# Sequence changes in a minibinder against a mycobacterial DUF732 protein

The target is a DUF732 domain-containing protein from Mycobacteriaceae, and the sequence used may represent a single domain of it.

Target sequence: MMVAAALVAIGGAAAPSAGADTITEMVENTFAEESPFWSYLYDNGYGYLDAKSVSNDGKIACVNRKAGVPPYQVTDLLVARGYTPVEAGGIITAEQAASESRAHPVC

Starting minibinder, 73 residues: MSEAERRRERLRRLRERFRRAREAGEGLDEEVMRSSPEELDDVVALIKRTHPEAPKALGAEELLEILEAVLDA

The site on the target centers on a helical stretch from Lys52 to Ala67, which presents charged and polar side chains around the nonpolar Ile60 and Val63. It also takes in a loop at Gly68 to Pro70, helical residues from Gln73 to Arg81, and a loop at Pro105 to Cys107. The binder approaches through its second, third and fourth helices and the loop between the last two.

All structures and effects on binding are computational predictions, and none is measured. Each candidate is made from and compared with the reference, the best design up to that point. Changes always refer to binder residues.

1. In complex with the target, the Val32His/Leu63Met candidate is predicted to have much lower affinity. In the reference, binder Val32 in helix 2 rests against target Asn56 and Ile60, while Leu63 in helix 4 grazes target Ile60 and Val63. The candidate yields no reliable bound structure. A larger, polar histidine may sit poorly against isoleucine, but its effect cannot be separated from that of the methionine.

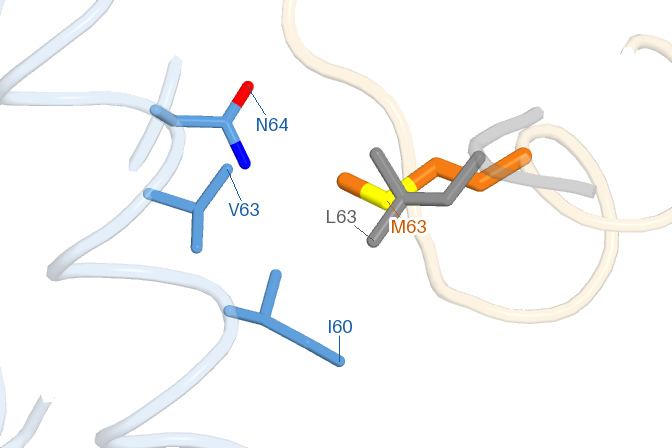
Leu63Met near target Ile60, Val63 and Asn64, with the old side chain in gray, the new one in orange and target residues in blue. Dashes in these pictures mark polar contacts in a single prediction; some don't hold up in repeat predictions, and the text doesn't count them.

2. For Asp29Ser/Leu40Pro, the computed verdict is strongly detrimental. Binder Asp29 in helix 2 touches target Asn56 and forms a salt bridge with Arg81, and Leu40 in helix 3 lies against target Lys59, Val63 and Cys107. The candidate's placement is uncertain. Serine lacks the charge for the bridge, and proline tends to disrupt helices, so either could be responsible.

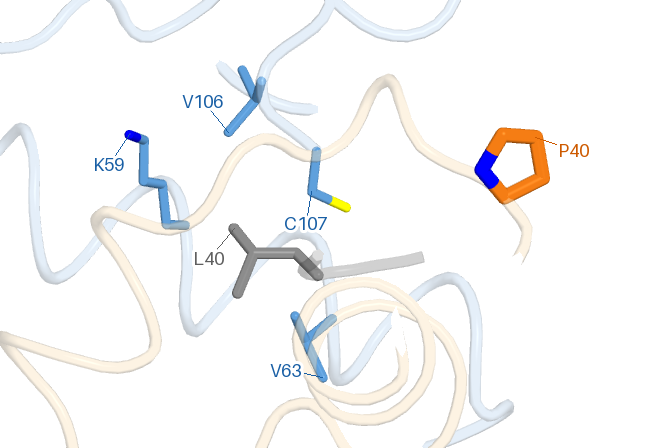
Leu40Pro, overlaid on the reference pose, with target Lys59, Val63 and Cys107.

3. With Met33Asp/Pro37Phe/Leu46Ala, predicted binding improves greatly. In helix 2, Met33 lies against target Lys52 and Ser55 and makes a backbone hydrogen bond to Lys59. Asp33 keeps that bond, adds a salt bridge to Lys59 and a hydrogen bond to Ser55, and touches Asn56 in place of Lys52. In helix 3, Phe37 covers target Pro105 and Cys107 as the proline does, and position 46 has no lasting target contact with either residue. Binder Val32 loses touch with target Asn56, and binder Ser35 loses its backbone bond to target Lys59. The new polar pairing is a plausible source of the gain, although the three changes are not separated here. This candidate becomes the reference.

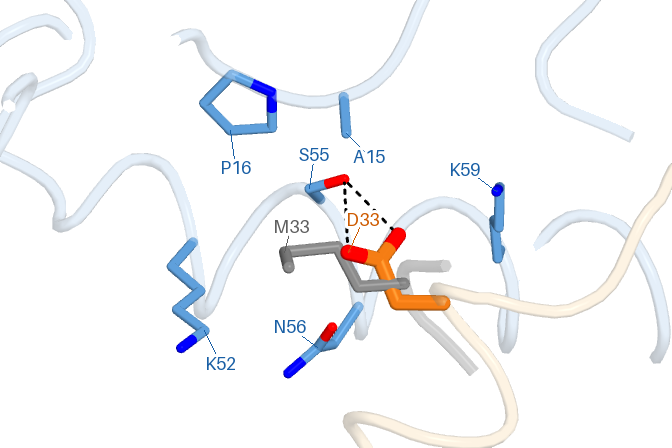
Met33Asp with target Lys52, Ser55, Asn56 and Lys59.

4. The Asp33Met/Pro55Leu candidate is expected to bind the target far less strongly than the reference. Methionine cannot reproduce the side-chain bonds from Asp33 to target Ser55 and Lys59. Leucine replaces a rigid loop proline that rests on target Val69, and may loosen that loop. No dependable complex emerges to distinguish these explanations.

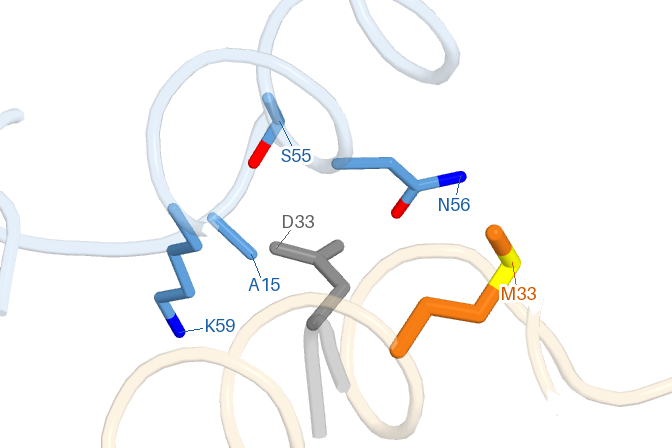
Asp33Met, overlaid on the reference pose, with target Ser55, Asn56 and Lys59.

5. Leu58Gln is predicted to be strongly affinity-reducing. Binder Leu58, in the loop before helix 4, hydrogen bonds to target Asn64 through its backbone, and the candidate has no well-defined binding mode. Glutamine has the same backbone groups, so the contact alone does not explain the loss. The leucine side chain may help hold the loop in position.

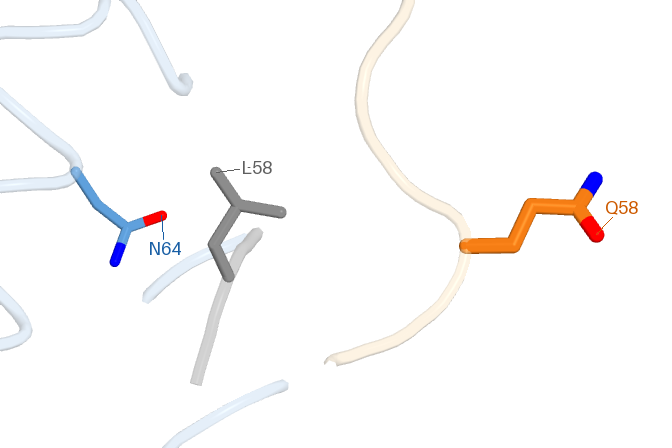
Leu58Gln, overlaid on the reference pose, with target Asn64.

6. In the modelled complex, Val44Pro/Leu58Ile lowers affinity sharply. Binder Val44 in helix 3 sits against target Val63 and Lys66, and Leu58 supplies the backbone bond to target Asn64. The candidate cannot be placed with confidence. A mid-helix proline could be damaging enough by itself, so the result does not establish whether isoleucine is tolerated at 58.

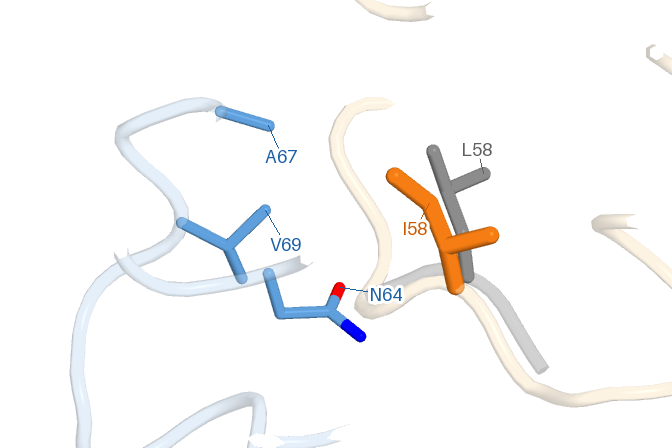
Leu58Ile with target Asn64, Ala67 and Val69.

7. The computed verdict on Ala60Met is strongly detrimental. Binder Ala60 in helix 4 only brushes target Ile60, yet methionine leaves the complex without a reliable structure. There is probably too little room for a long side chain, which suggests that a light contact need not mark a cavity to fill.

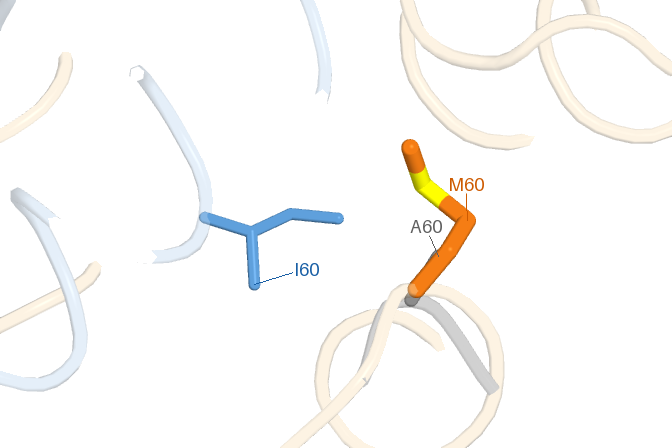
Ala60Met with target Ile60.

8. With Asp33Met alone, predicted binding weakens greatly. The change removes the carboxylate that pairs with target Lys59 and Ser55, and no convincing pose remains. This isolates Asp33 as important in the reference and could account for candidate 4. The starting design does dock with Met33, however, so the size of the loss may depend on the accompanying Phe37 and Ala46.

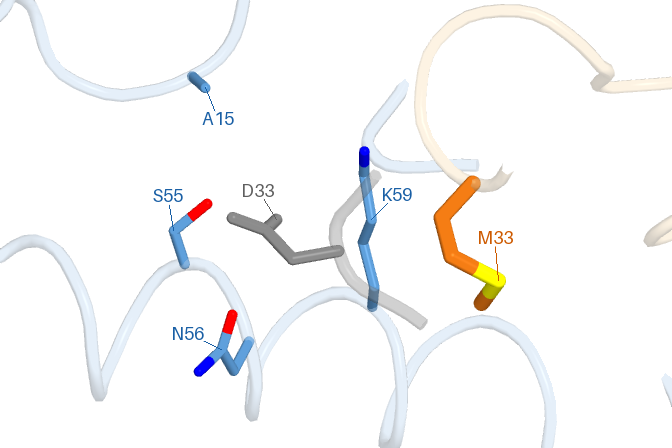
Asp33Met, superimposed on the reference pose, beside target Ser55, Asn56 and Lys59.

9. The Glu30Ser/Ala57Leu candidate is expected to bind much more weakly than the reference. Binder Glu30 in helix 2 forms a salt bridge with target Lys52. Loop residue Ala57 nestles against target Gln73 and Leu77 and makes a backbone hydrogen bond to Gln73. The candidate's binding mode is unresolved, and either the lost charge or the added bulk could be the cause.

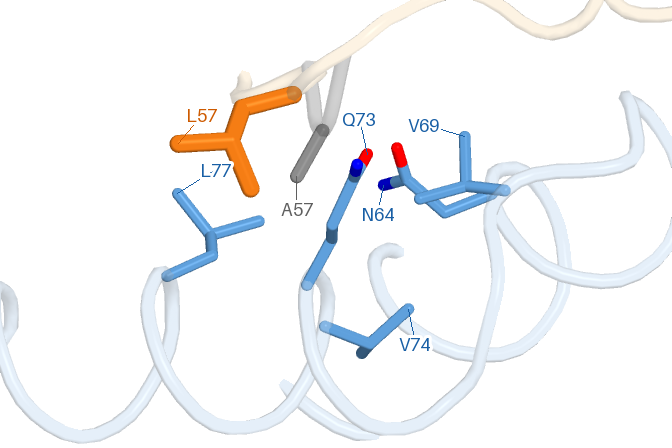
Ala57Leu with target Gln73, Val74 and Leu77.

10. Ala57Leu alone is classed as strongly affinity-reducing in the prediction, again with no trustworthy complex. Leucine probably crowds target Gln73 and Leu77, preventing the close approach that the backbone bond needs. This change is enough to account for candidate 9, leaving the effect of Glu30Ser unknown.

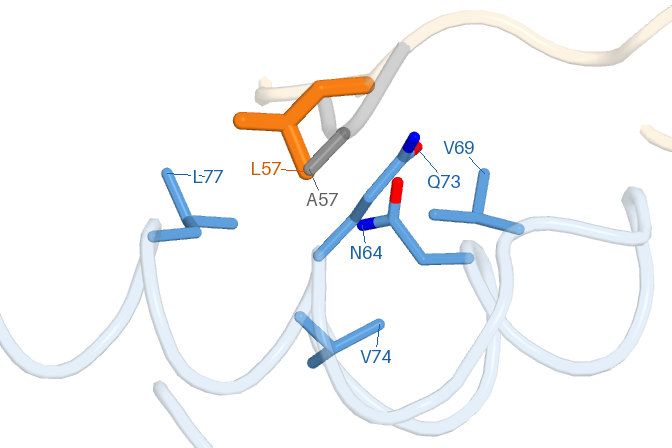
Ala57Leu among target Asn64, Val69, Gln73, Val74 and Leu77.

11. For the binder in complex with the target, Asp29Pro/Leu40Ala is predicted to cause a large drop in affinity. Proline cannot form the salt bridge to target Arg81, and alanine offers far less surface than leucine to target Lys59, Val63 and Cys107. The candidate does not settle into a clear pose. As in candidate 2, both positions change together and neither can be singled out.

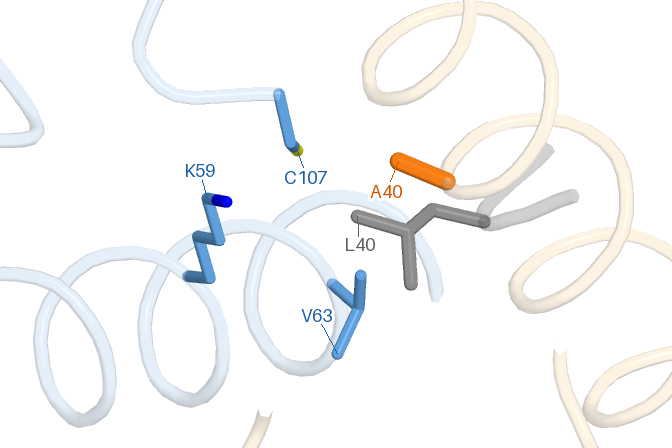
Leu40Ala with target Lys59, Val63 and Cys107.

12. For Thr50Val, the computed verdict is beneficial. Neither threonine nor valine at this helix 3 position makes a persistent contact with the target, so the interface does not explain the gain. Replacing a hydroxyl with a methyl group may improve the binder's own packing. Val50 is carried into the new reference.

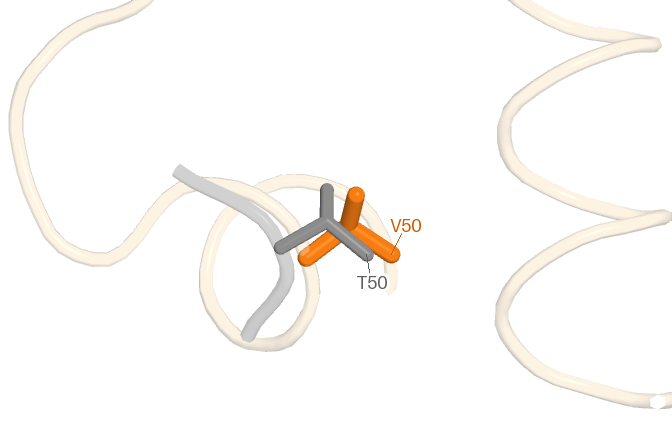
Thr50Val, with no target residue close enough to be drawn.

13. With Asp29Trp, predicted binding weakens markedly. Tryptophan lies against target Asp57, Ile60 and Arg81, but gives up the salt bridge to Arg81 and the contact with Asn56. Binder Leu40 also loses contact with target Lys59. Aromatic surface appears to be a poor substitute for a negative charge beside this arginine.

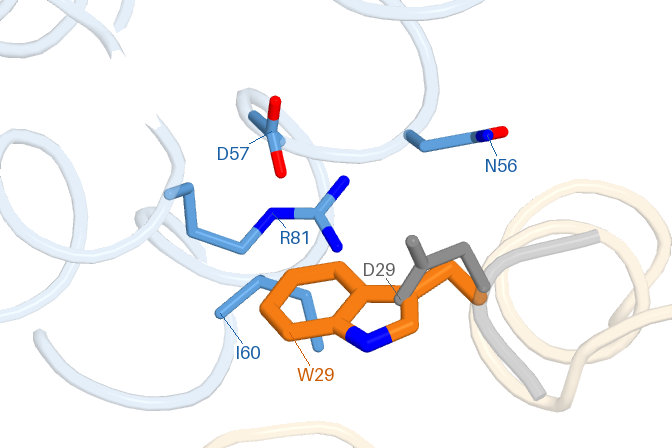
Asp29Trp with target Asn56, Asp57, Ile60 and Arg81.

14. The Lys48Ala/Leu58Lys candidate is expected to bind far less strongly than the reference. Binder Lys48 in helix 3 hydrogen bonds to the backbone of target Lys66 and touches Ala67, a reach that alanine lacks. Lysine at 58 puts a charge in the loop segment that bonds to target Asn64. No reliable complex is obtained. The loss resembles that with Leu58Gln, although Ala48 may contribute.

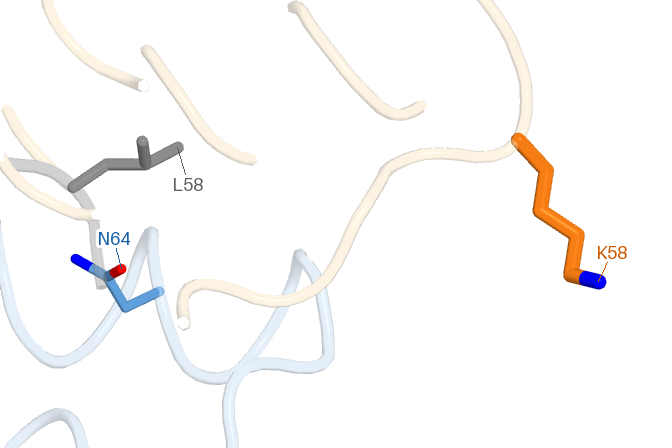
Leu58Lys, overlaid on the reference pose, with target Asn64.

15. Leu58His is predicted to be affinity-reducing. Histidine preserves the backbone bond to target Asn64, and binder Val44 gains a contact with target Ala67, so the contacts do not account for the decline. The loss is smaller than in the other candidates altered at 58. Together they suggest that leucine's particular shape and nonpolar character support the loop.

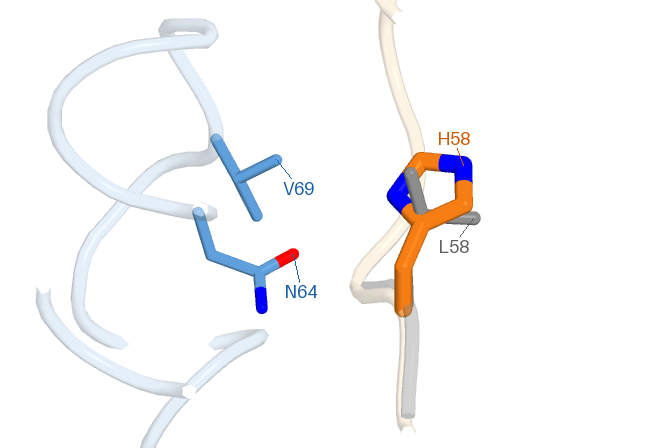
Leu58His with target Asn64 and Val69.

16. In the modelled complex, Phe37Met/Lys48Val is about affinity-neutral. Met37 covers target Pro105 and Cys107 as phenylalanine does. Val48 loses the lysine's contacts with target Lys66 and Ala67, while binder Ser35 regains its backbone bond to target Lys59. Both positions appear tolerant, which points toward Lys58 as the problem in candidate 14, though offsetting effects are possible. The reference is unchanged.

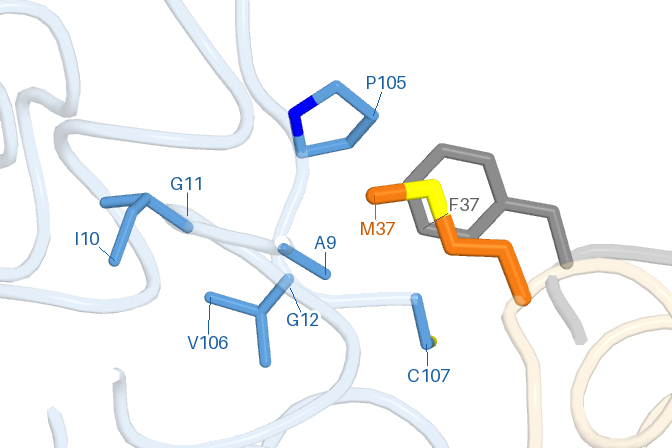
Phe37Met with target Pro105, Val106 and Cys107.

17. The computed verdict on Asp29Glu/Ala54Thr is beneficial. Glu29 retains the contact with target Asn56 and the salt bridge to Arg81, and its longer chain now also lies against that arginine. In the loop, Ala54 skims target Ala67 and Gly68, whereas Thr54 skims Gly68, Val69 and Pro70. Binder Leu40 loses contact with target Cys107. Extra reach with the same charge may explain the gain, but neither change is tested alone. Both enter the reference.

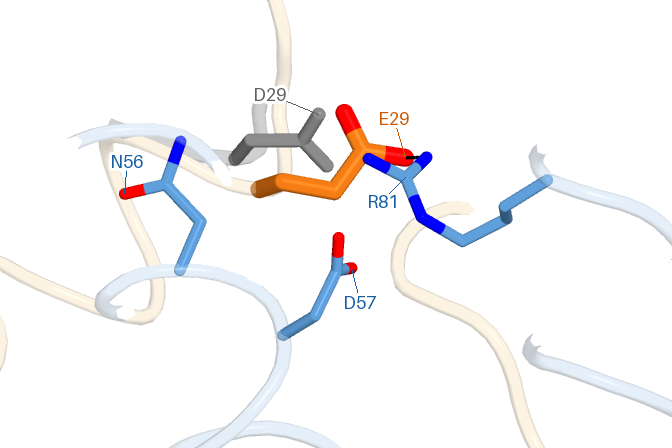
Asp29Glu with target Asn56, Asp57 and Arg81.

18. With Pro55Phe, predicted binding weakens greatly. Binder Pro55 rests on target Val69, and the phenylalanine candidate has no dependable bound structure. As may also apply to leucine in candidate 4, a bulkier residue without proline's backbone constraint could distort the loop that carries Ala57 and Leu58.

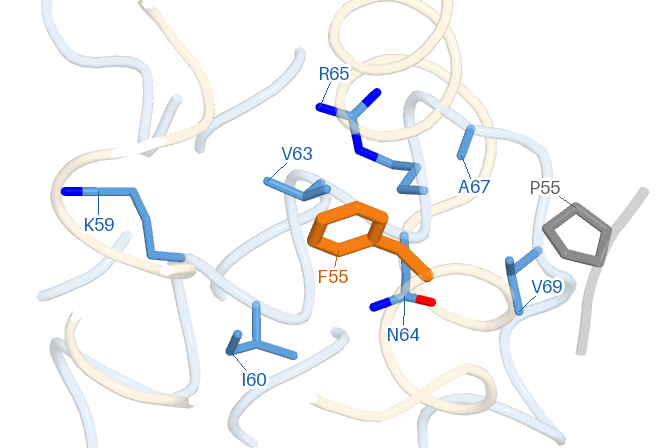
Pro55Phe, overlaid on the reference pose, with target Val63, Asn64, Ala67 and Val69.

The best design overall is candidate 17, which differs from the start by Asp29Glu/Met33Asp/Pro37Phe/Leu46Ala/Thr50Val/Ala54Thr. It is predicted to bind far better than the starting design, and its interface is modelled with confidence.

Final sequence: MSEAERRRERLRRLRERFRRAREAGEGLEEEVDRSSFEELDDVVAAIKRVHPETPKALGAEELLEILEAVLDA

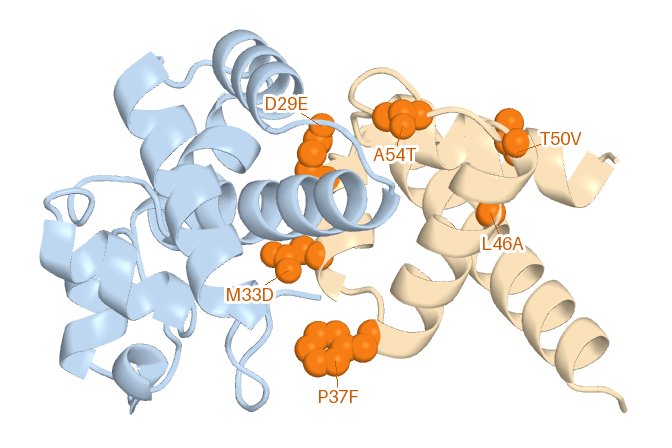
The final complex, with the target in pale blue, the binder in pale orange and side chains that differ from the start as orange spheres.

Against this target, the predictions favor an acidic face on binder helix 2, with Asp33 engaging target Lys59 and Ser55 and Glu29 engaging target Arg81. Binder Glu30 and Asp41 form further salt bridges with target Lys52 and Lys66, although neither is tested alone. Nonpolar binder residues Val32, Leu40, Val44 and Leu63 cover the target patch around Ile60 and Val63, and they too are varied only in combination. Phenylalanine or methionine at binder position 37 appears to suit target Pro105 and Cys107, and valine is preferred to threonine at 50, away from the interface.

The predictions also favor a compact, closely fitted binder loop, with Pro55 on target Val69, a small Ala57 against target Gln73 and Leu77, and Leu58 bonding through its backbone to target Asn64. They argue against removing the negative charge at binder position 29 or 33, adding bulk at 55, 57 or 60, placing polar residues at 58 and, less directly, introducing proline into the contacting helices.